The target is the peptidoglycan-associated lipoprotein of Mesorhizobium japonicum.

Target sequence: CASKKTPNNAADLGLNGAGAATPGSAQDFTVNIGDRIFFDTDSSSIRADAQTTLARQAQWLNQYKQYAIVVEGHADERGTREYNLALGARRAAAARDFLVSKGVASSRLKTISYGKERPVAVCDDISCWSQNRRAVTTLSGAGS

Starting antibody Fv, numbered sequentially along each chain: VH: QITLKESGPTLVKPTQTLTLTCTFSGFSLSEDDPGVSWIRQPPGKALEWLASIHKFDFKAYNPSLKSRLTVTKDTSKNQVVLTMTNMDPVDTATYYCARDRHSYFAYWGQGTLVTVSS VL: DIQMTQSPSSLSTSVGDRVTITCRASQDISKFLAWYQQKPGKAPKLLIYDASKLQSGVASRFSGSGSGTDFTFTISSLQPEDVATYFCQQRDSFPLTFGQGTKLEIK

Structure prediction before any mutation:
Amino acid sequence: CASKKTPNNAADLGLNGAGAATPGSAQDFTVNIGDRIFFDTDSSSIRADAQTTLARQAQWLNQYKQYAIVVEGHADERGTREYNLALGARRAAAARDFLVSKGVASSRLKTISYGKERPVAVCDDISCWSQNRRAVTTLSGAGS
Amino acid sequence: QITLKESGPTLVKPTQTLTLTCTFSGFSLSEDDPGVSWIRQPPGKALEWLASIHKFDFKAYNPSLKSRLTVTKDTSKNQVVLTMTNMDPVDTATYYCARDRHSYFAYWGQGTLVTVSS
Amino acid sequence: DIQMTQSPSSLSTSVGDRVTITCRASQDISKFLAWYQQKPGKAPKLLIYDASKLQSGVASRFSGSGSGTDFTFTISSLQPEDVATYFCQQRDSFPLTFGQGTKLEIK
């Protein structure tokens, strides 16, 4: 089933932070916390595994307040461009709202939807679609 | 078993508003990913997509007809309603509702012929 | 709007013949195209989706190929029950649009 192959966090992708990243750096966030969550087909509901990842993101973001945040929403290729643009927007908003509920200041957060236009994997089966159904927390304003 | 059925008037006068109801079974618009679309076919002519509605109130309309079309749903009754204003004889067609999955249509109603004439 | 142009508009062939129908999109639609069969007085039946994938319950003599702007639908060996009109449909973007149809008859 497609949903069983969806990665839950950075550790599922083999992105362990053993020795690689300075605490509070963007690489620390990506490697040690995990910058993305995944969704089931046509869903914008935050799964239990995604809630765990977003809670860890929020804790990190509350510790390192120098970052502005853009949450990107993405979809797999099924459906029209416009349907998937709307789905990506809902996914980004859901992730943003969860971060706000965990204390991340809303003034730091922006959302954008890329719909199906920025795939991380391209093929026409479950192994690619599950990787594309995601929201990605990106950091900006770093360096001060 | 997935079924859909169109209901509503079969004869409408020019300028009147057409209201068609799609009643379906075997799927739901609440927690599932499918939607419902309305497609029409004038006698002997190509299919023309009119509107789609999905869960969470995603809606899309054919832009050439958008000012005349409204689609709504009643998830508890498994119904979708199409309203088309200012009917004209050129709107005479068979009107279908279809289960919409990723904008492909594997399940259709039988269709209803709507004639627009004075 | 993405225009879908089919060729030919009509076709008359014999049982057992190979049938080829083409569909051209006015812009790149990747693989996001379906083929439908419609018999008189009936709703369309989905045969092929995503250019080449066979819908469940559809005979294997039906196939499709293509991507981008040029697509081909093939019946490998025409059967009497295949007399119908065939339509392509793109789902790359709204509005969803259909080809004008190809009427297939048997001699």
């Amino acid at each position: 089933c497609a949903s069983k192959k969806t990665p839950n966090n950075a550790a599922d992708l083999g992105l362990n932070g053993a020795g690689a990243a300075t605490p509070g750096s963007a690489q620390d966030f990506t490697v040690n916390i995990g910058d993305r969550i995944f969704f089931d087909t046509d869903s914008s509901s935050i799964r239990a595994d995604a809630q765990t990842t977003l809670a860890r993101q929020a804790q990190w973001l509350n510790q390192y307040k120098q970052y502005a945040i853009v949450v990107e929403g993405h979809a797999d290729e099924r459906g029209t461009r416009e349907y998937n643009l709307a789905l990506g927007a809902r996914r980004a908003a859901a992730a943003r709202d969860f971060l706000v509920s965990k204390g991340v200041a809303s003034s730091r957060l922006k959302t954008i939807s890329y719909g199906k236009e920025r795939p991380v994997a391209v093929c026409d089966d479950i192994s690619c679609w599950s990787q594309n159904r995601r929201a990605v927390t990106t950091l900006s304003g770093a360096g001060s | 078993q997935i079924t859909l059925k169109e209901s509503g008037p079969t004869l409408v006068k020019p300028t009147q508003t057409l209201t068609l109801t799609c009643t379906f079974s075997g799927f739901s618009l609440s927690e599932d990913d499918p939607g419902v679309s309305w497609i029409r076919q004038p006698p002997g002519k190509a299919l023309e997509w009119l509107a789609s509605i999905h869960k969470f109130d995603f809606k899309a309309y054919n832009p050439s007809l958008k000012s005349r079309l409204t689609v709504t749903k009643d998830t508890s009754k498994n119904q979708v309603v199409l309203t088309m204003t200012n009917m004209d004889p050129v709107d005479t067609a068979t009107y279908y509702c279809a289960r919409d999955r990723h904008s492909y249509f594997a399940y259709w109603g039988q269709g209803t012929l709507v004639t627009v004439s004075s | 709007d993405i225009q879908m142009t089919q060729s030919p508009s009509s076709l008359s062939t014999s049982v057992g013949d190979r049938v080829t129908i083409t569909c051209r999109a006015s812009q790149d639609i990747s693989k996001f195209l379906a083929w439908y069969q419609q018999k008189p007085g009936k709703a369309p039946k989905l045969l092929i989706y995503d250019a080449s994938k066979l819908q469940s319950g559809v005979a294997s003599r039906f196939s499709g190929s293509g991507s981008g702007t040029d697509f081909t639908f093939t019946i490998s060996s025409l059967q009497p029950e295949d007399v119908a009109t065939y339509f392509c449909q793109q789902r790359d973007s709204f509005p969803l649009t259909f080809g004008q149809g190809t009427k297939l008859e048997i001699k």

All structures and effects on binding described here are computed rather than measured, and they may be mistaken.

The first candidate carries heavy Asp32→Glu, at a CDR-H1 position with no stable contact to the target. The replacement is predicted to be neutral, and the starting antibody remains the template, the design on which the next candidate is built. The longer side chain forms a hydrogen bond with target Ser43 but also approaches target Asp40, so attraction and repulsion may cancel.

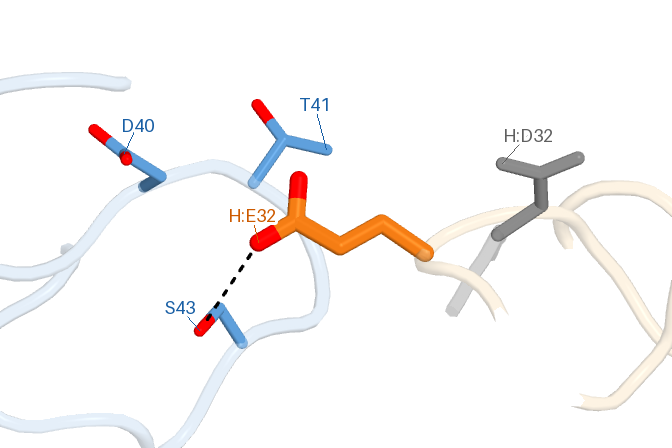
Heavy Asp32→Glu, with the old side chain in gray, the new one in orange, and target Asp40, Thr41 and Ser43 in blue. These views use one predicted model apiece and draw its polar contacts as dashes; the description keeps to bonds found in a majority of the models.

The second candidate combines heavy Asp33→His, heavy Phe56→Asp and light Arg91→Tyr. In the template, heavy Asp33 lies against the similarly charged target Asp42, and heavy Phe56 in CDR-H2 rests on target Arg90. Light Arg91 in CDR-L3 hydrogen-bonds to the backbone of target Glu77 and Gly79, near the positive charge of target Lys116. Predicted binding is essentially unchanged, and the template is kept. Heavy His33 removes the acid pairing and heavy Asp56 forms a salt bridge with target Arg90, but light Tyr91 only grazes target Gly79 and Thr80. Better charge matching may be offset by the lost hydrogen bonds.

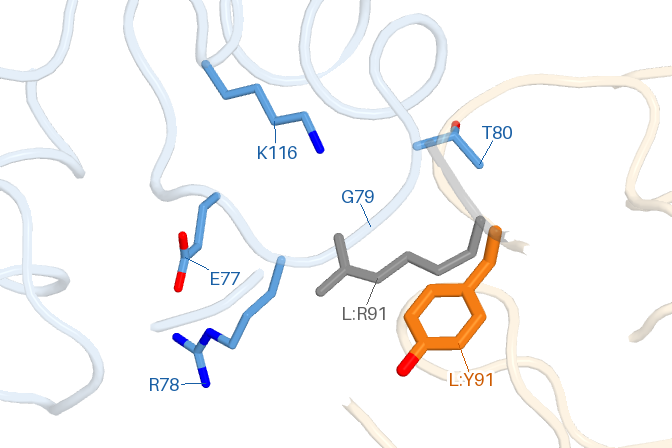
Light Arg91→Tyr beside target Glu77, Arg78, Gly79, Thr80 and Lys116.

The third candidate unites heavy Asp32→Glu, Asp33→His and Phe56→Asp with light Arg91→Tyr, again altering the residues that meet target Asp42, Arg90 and the Glu77 to Gly79 loop. Together they are predicted to strengthen binding, and all four enter the template. The salt bridge to target Arg90 reappears, and heavy Glu31 gains a hydrogen bond to target Ser43, while heavy Glu32 and His33 have no lasting partners. These contacts do not readily explain why two neutral changes help in combination.

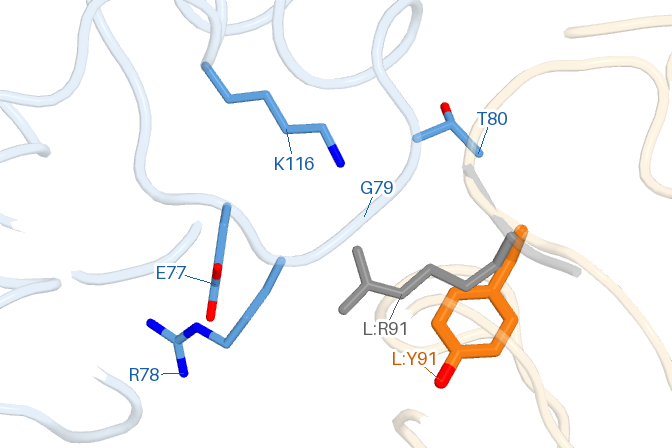
Light Arg91→Tyr in the third candidate, with target Glu77 through Thr80 and Lys116.

Next come heavy Glu31→Asn and His102→Gln, with light Phe32→His and Phe94→Met. Heavy Glu31 and His102 touch target Ser43 and Arg78, respectively. Light Phe32 lies on target Glu77, and light Phe94 covers target Thr80 and Glu82. Predicted binding is much weaker, and the candidate is set aside. No reliable arrangement of the complex emerges. Losing both phenylalanine rings may remove important packing, but no single replacement can be blamed.

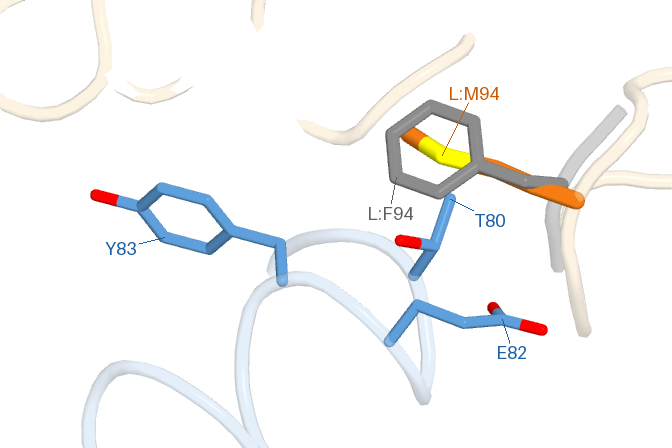
Light Phe94→Met with target Thr80, Glu82 and Tyr83.

Light Tyr91→Gln alters a side chain that only brushes target Gly79 and Thr80. It is predicted to be deleterious, so tyrosine stays. Glutamine makes the same marginal contact, while heavy Glu31 and Lys55 lose their hydrogen bonds to target Ser43 and Asp42. The bulkier tyrosine may act indirectly, by supporting the neighboring antibody loops.

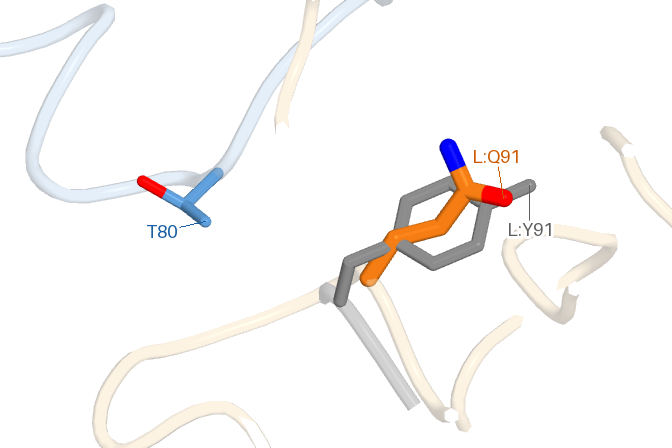
Light Tyr91→Gln near target Thr80.

The sixth candidate carries heavy Lys55→Asn, His102→Asp and Ser103→Leu, plus light Asp92→Gln. The three heavy residues respectively bond to the backbone of target Asp42, rest on target Arg78 and skim target Thr80. Light Asp92 holds target Arg81 through a salt bridge and a backbone hydrogen bond. The set is predicted to weaken binding greatly and is dropped. The antibody's placement is too uncertain to assign contacts, although removing a salt bridge and adding an acid near target Asp42 are both plausible costs.

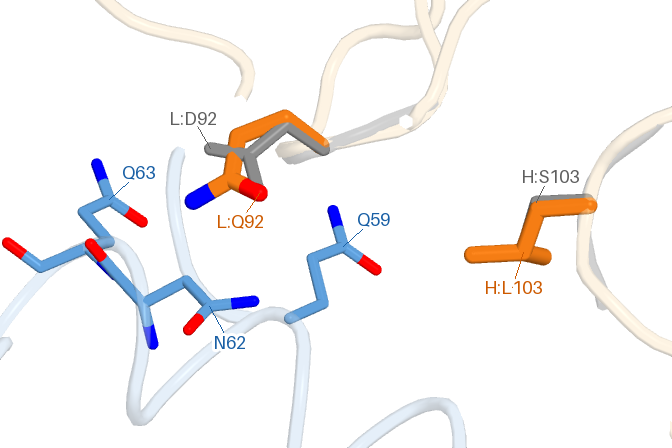
Light Asp92→Gln and heavy Ser103→Leu, with the template overlaid on the new pose and target Gln59, Asn62 and Gln63 drawn.

Heavy His102→Phe exchanges the CDR-H3 ring that lies against target Arg78. This replacement is predicted to be beneficial and joins the template. Phenylalanine keeps that contact and also reaches target Thr41. Alongside it, heavy Arg101 gains a salt bridge with target Asp42, and farther away light Ser93 bonds to target Glu82. The larger, less polar ring probably fits better between the two target loops.

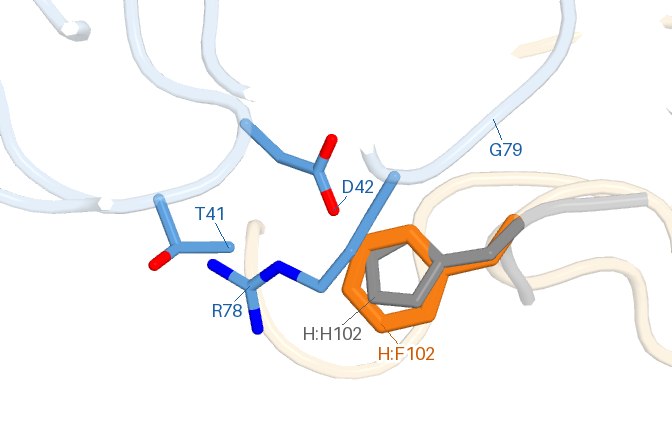
Heavy His102→Phe among target Thr41, Asp42, Arg78 and Gly79.

Heavy Glu31→Asp shortens a side chain that leans on target Ser43. Predicted binding is weaker, and glutamate is retained. Aspartate finds no stable partner, and although heavy His33 now meets target Thr41, heavy Lys55 and Arg101 both release target Asp42. Since the charge is unchanged, reach or loop shape is the likely cause.

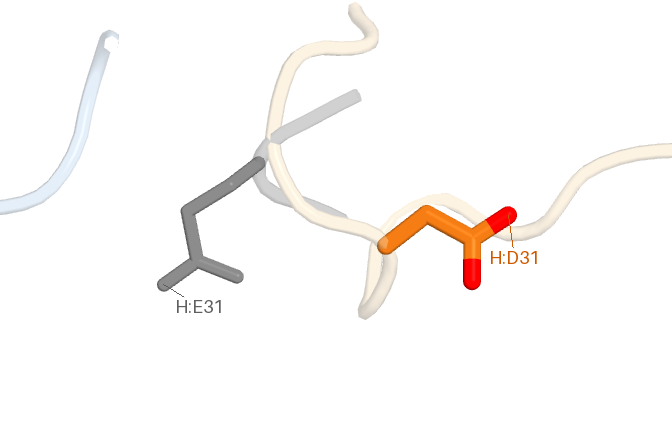
Heavy Glu31→Asp, with the template overlaid on the new pose and no target residue near enough to draw.

Heavy Phe58→Tyr adds a hydroxyl to a CDR-H2 ring seated on Glu82, Tyr83 and Ala86 of the target helix. The change is predicted to leave binding about the same and is not adopted. The ring still covers target Tyr83 and Ala86, and the hydroxyl gains no hydrogen bond. Some contacts shift elsewhere, but the shared aromatic surface seems to be what counts here.

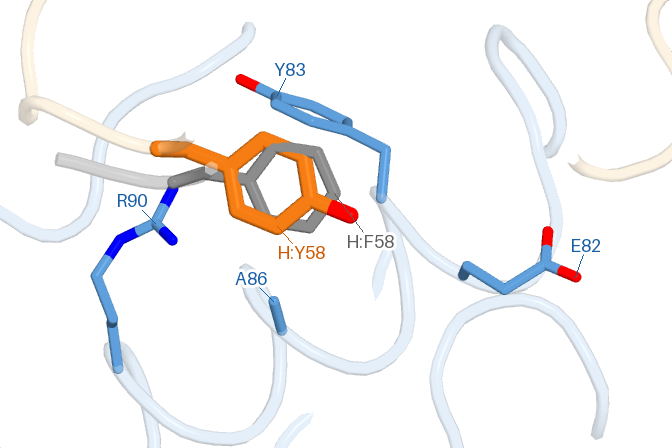
Heavy Phe58→Tyr against target Glu82, Tyr83, Ala86 and Arg90.

The tenth candidate changes only the heavy chain, with Glu32→Ser, Phe102→His, Ser103→Gly and Ala106→Asp. Heavy Phe102 contacts target Thr41 and Arg78, heavy Ser103 just reaches target Thr80, and the other two have no settled contact. The combination is predicted to be strongly deleterious, and the template stands. Heavy Ser32 and His102 form hydrogen bonds to target Thr41 and Asp42, respectively, but heavy Arg101 loses its salt bridge. Returning to histidine undoes an earlier gain, and glycine may loosen CDR-H3. New hydrogen bonds alone are evidently a poor guide to the outcome.

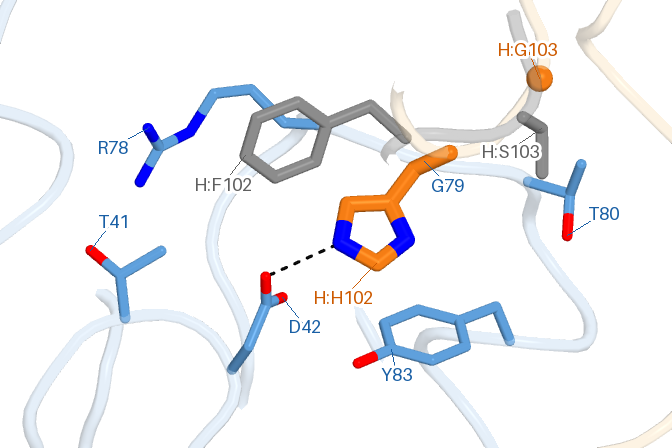
Heavy Phe102→His and Ser103→Gly with target Thr41, Asp42, Arg78 through Thr80, and Tyr83.

Another heavy-chain candidate combines Pro34→Gln, His54→Tyr and Phe102→Tyr. The proline lies at the edge of target Asp42, the histidine against target Tyr83, and the phenylalanine against target Thr41 and Arg78. Predicted binding is stronger, and this becomes the template. Heavy Tyr102 hydrogen-bonds to target Asp42 while covering target Arg78 and Gly79, and heavy Tyr54 stays on target Tyr83.

Heavy Gln34 has no stable contact itself, yet its neighbors are now closely engaged. Heavy Glu32 pairs backbones with target Asp42, bonds to target Ser44 and Tyr83, and forms a salt bridge with target Arg90. Heavy His33 bonds to target Arg78, Tyr83 and Asn84. Removing the rigid proline may let CDR-H1 settle against the target, although the three replacements cannot be credited separately.

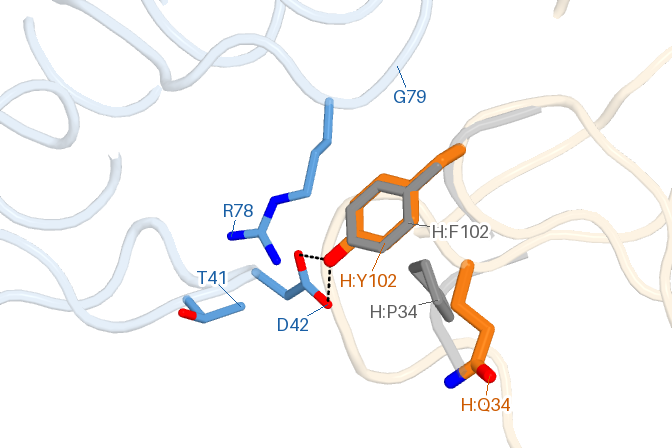
Heavy Phe102→Tyr and Pro34→Gln with target Thr41, Asp42, Arg78 and Gly79.

Light Asp92→Lys reverses the charge of the residue paired with target Arg81. The reversal is predicted to weaken binding, so aspartate remains. The backbone hydrogen bond survives, but the salt bridge and packing disappear, as does the bond from light Ser93 to target Glu82. The target arginine appears to need an acidic partner.

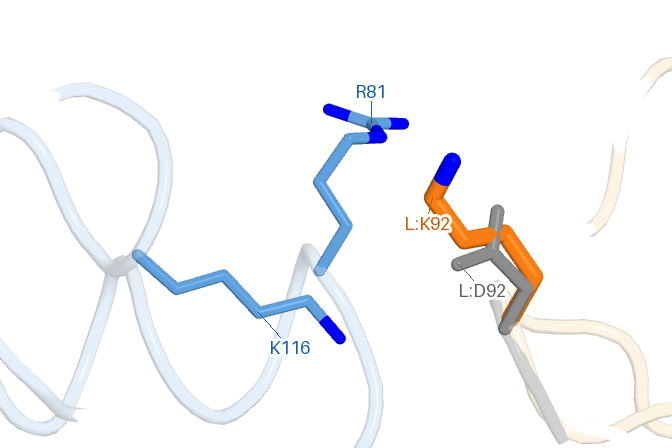
Light Asp92→Lys with target Arg81 and Lys116.

The thirteenth candidate carries heavy Tyr102→His, light Phe32→Lys and light Tyr91→Ala. Heavy Tyr102 spans target Asp42, Arg78 and Gly79, light Phe32 rests on target Glu77, and light Tyr91 has only glancing contacts. Binding is predicted to be far weaker, and none is kept. Light Lys32 gains a salt bridge and a hydrogen bond with target Glu77, and light Ala91 remains peripheral. Heavy His102 keeps the bond to target Asp42 but packs only against target Arg78, whose backbone is no longer held by heavy His33. The new ion pair apparently cannot repay the loss of aromatic bulk.

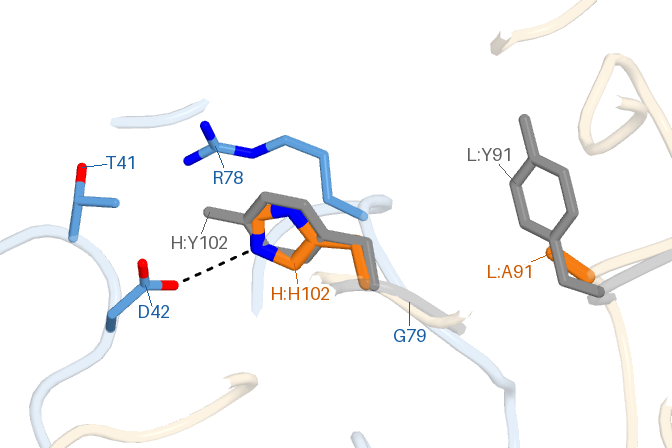
Heavy Tyr102→His and light Tyr91→Ala with target Thr41, Asp42, Arg78 and Gly79.

Heavy Glu31→Asp, Glu32→Asp, His33→Tyr and Tyr102→Phe are then tried together. Heavy Glu31 sits near target Asp42, heavy Glu32 and His33 link the target's loops to its helix, and heavy Tyr102 bonds to target Asp42. This set is predicted to be deleterious and leaves the template unchanged. Heavy Asp32 and Tyr33 preserve most of the network, and heavy Asp31 scarcely meets the target. Heavy Phe102 loses target Asp42. The missing hydroxyl may contribute, as may heavy Glu31→Asp, which is unfavorable alone in an earlier template.

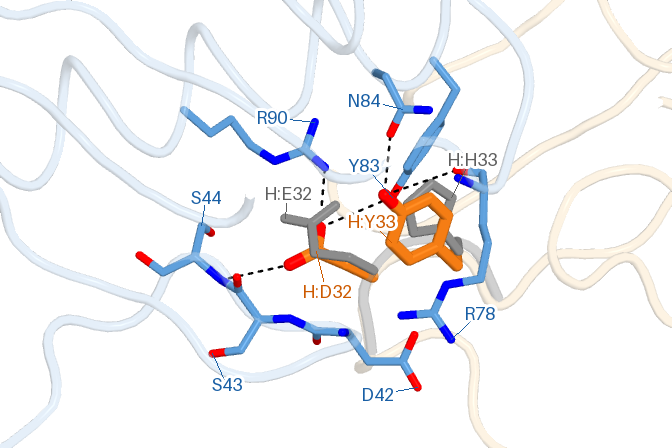
Heavy Glu32→Asp and His33→Tyr with target Asp42 through Ser44, Arg78, Tyr83, Asn84 and Arg90.

The fifteenth candidate joins heavy Phe58→Met with light Phe32→Arg and Leu96→His. The heavy ring covers target Tyr83 and Ala86, the light ring covers target Glu77, and the leucine grazes target Thr80. Predicted binding is weaker, and the template is retained. Methionine and histidine keep their predecessors' contacts. Light Arg32 forms a salt bridge with target Glu77 but approaches target Lys116, and heavy Asp56 loses its salt bridge to target Arg90. Repulsion and the loss of two flat rings may outweigh the new attraction.

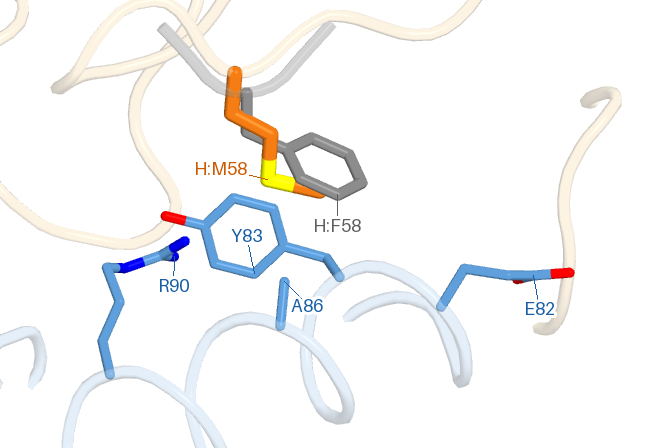
Heavy Phe58→Met beside target Glu82, Tyr83, Ala86 and Arg90.

The best design is the eleventh candidate, which has a confidently modelled interface and much stronger predicted binding than the starting antibody. It carries heavy Asp32→Glu, Asp33→His, Pro34→Gln, His54→Tyr, Phe56→Asp and His102→Tyr, together with light Arg91→Tyr.

Final sequence: VH: QITLKESGPTLVKPTQTLTLTCTFSGFSLSEEHQGVSWIRQPPGKALEWLASIYKDDFKAYNPSLKSRLTVTKDTSKNQVVLTMTNMDPVDTATYYCARDRYSYFAYWGQGTLVTVSS VL: DIQMTQSPSSLSTSVGDRVTITCRASQDISKFLAWYQQKPGKAPKLLIYDASKLQSGVASRFSGSGSGTDFTFTISSLQPEDVATYFCQQYDSFPLTFGQGTKLEIK

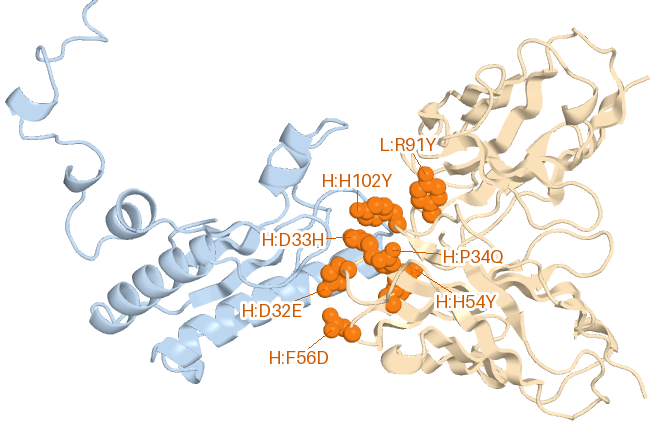
The whole final complex, with the target in pale blue, the antibody in pale orange, and side chains that differ from the start as orange spheres.

The predictions favor a binder that holds the target's Asp42 loop, Arg78 loop and adjoining helix together. Heavy position 102 suits a large aromatic ring: phenylalanine outperforms histidine, and tyrosine can also bond to target Asp42. In the best design, an acid at heavy 32 and a hydrogen-bonding ring at heavy 33 carry a polar network, possibly helped by the absence of proline at heavy 34. Aromatic residues at heavy 54 and 58 cover target Tyr83, and acids at heavy 56 and light 92 meet target Arg90 and Arg81. Light Phe32 and Phe94 supply packing, while light Lys31 and Lys53, never varied, pair with the acidic patch of target Glu77 and Asp124.

The predictions disfavor a positive charge at light 92, glutamine in place of tyrosine at light 91, and a shorter acid at heavy 31. On the less certain evidence of combined replacements, they also disfavor trading the ring of light Phe32 for a basic side chain, even when that creates a salt bridge.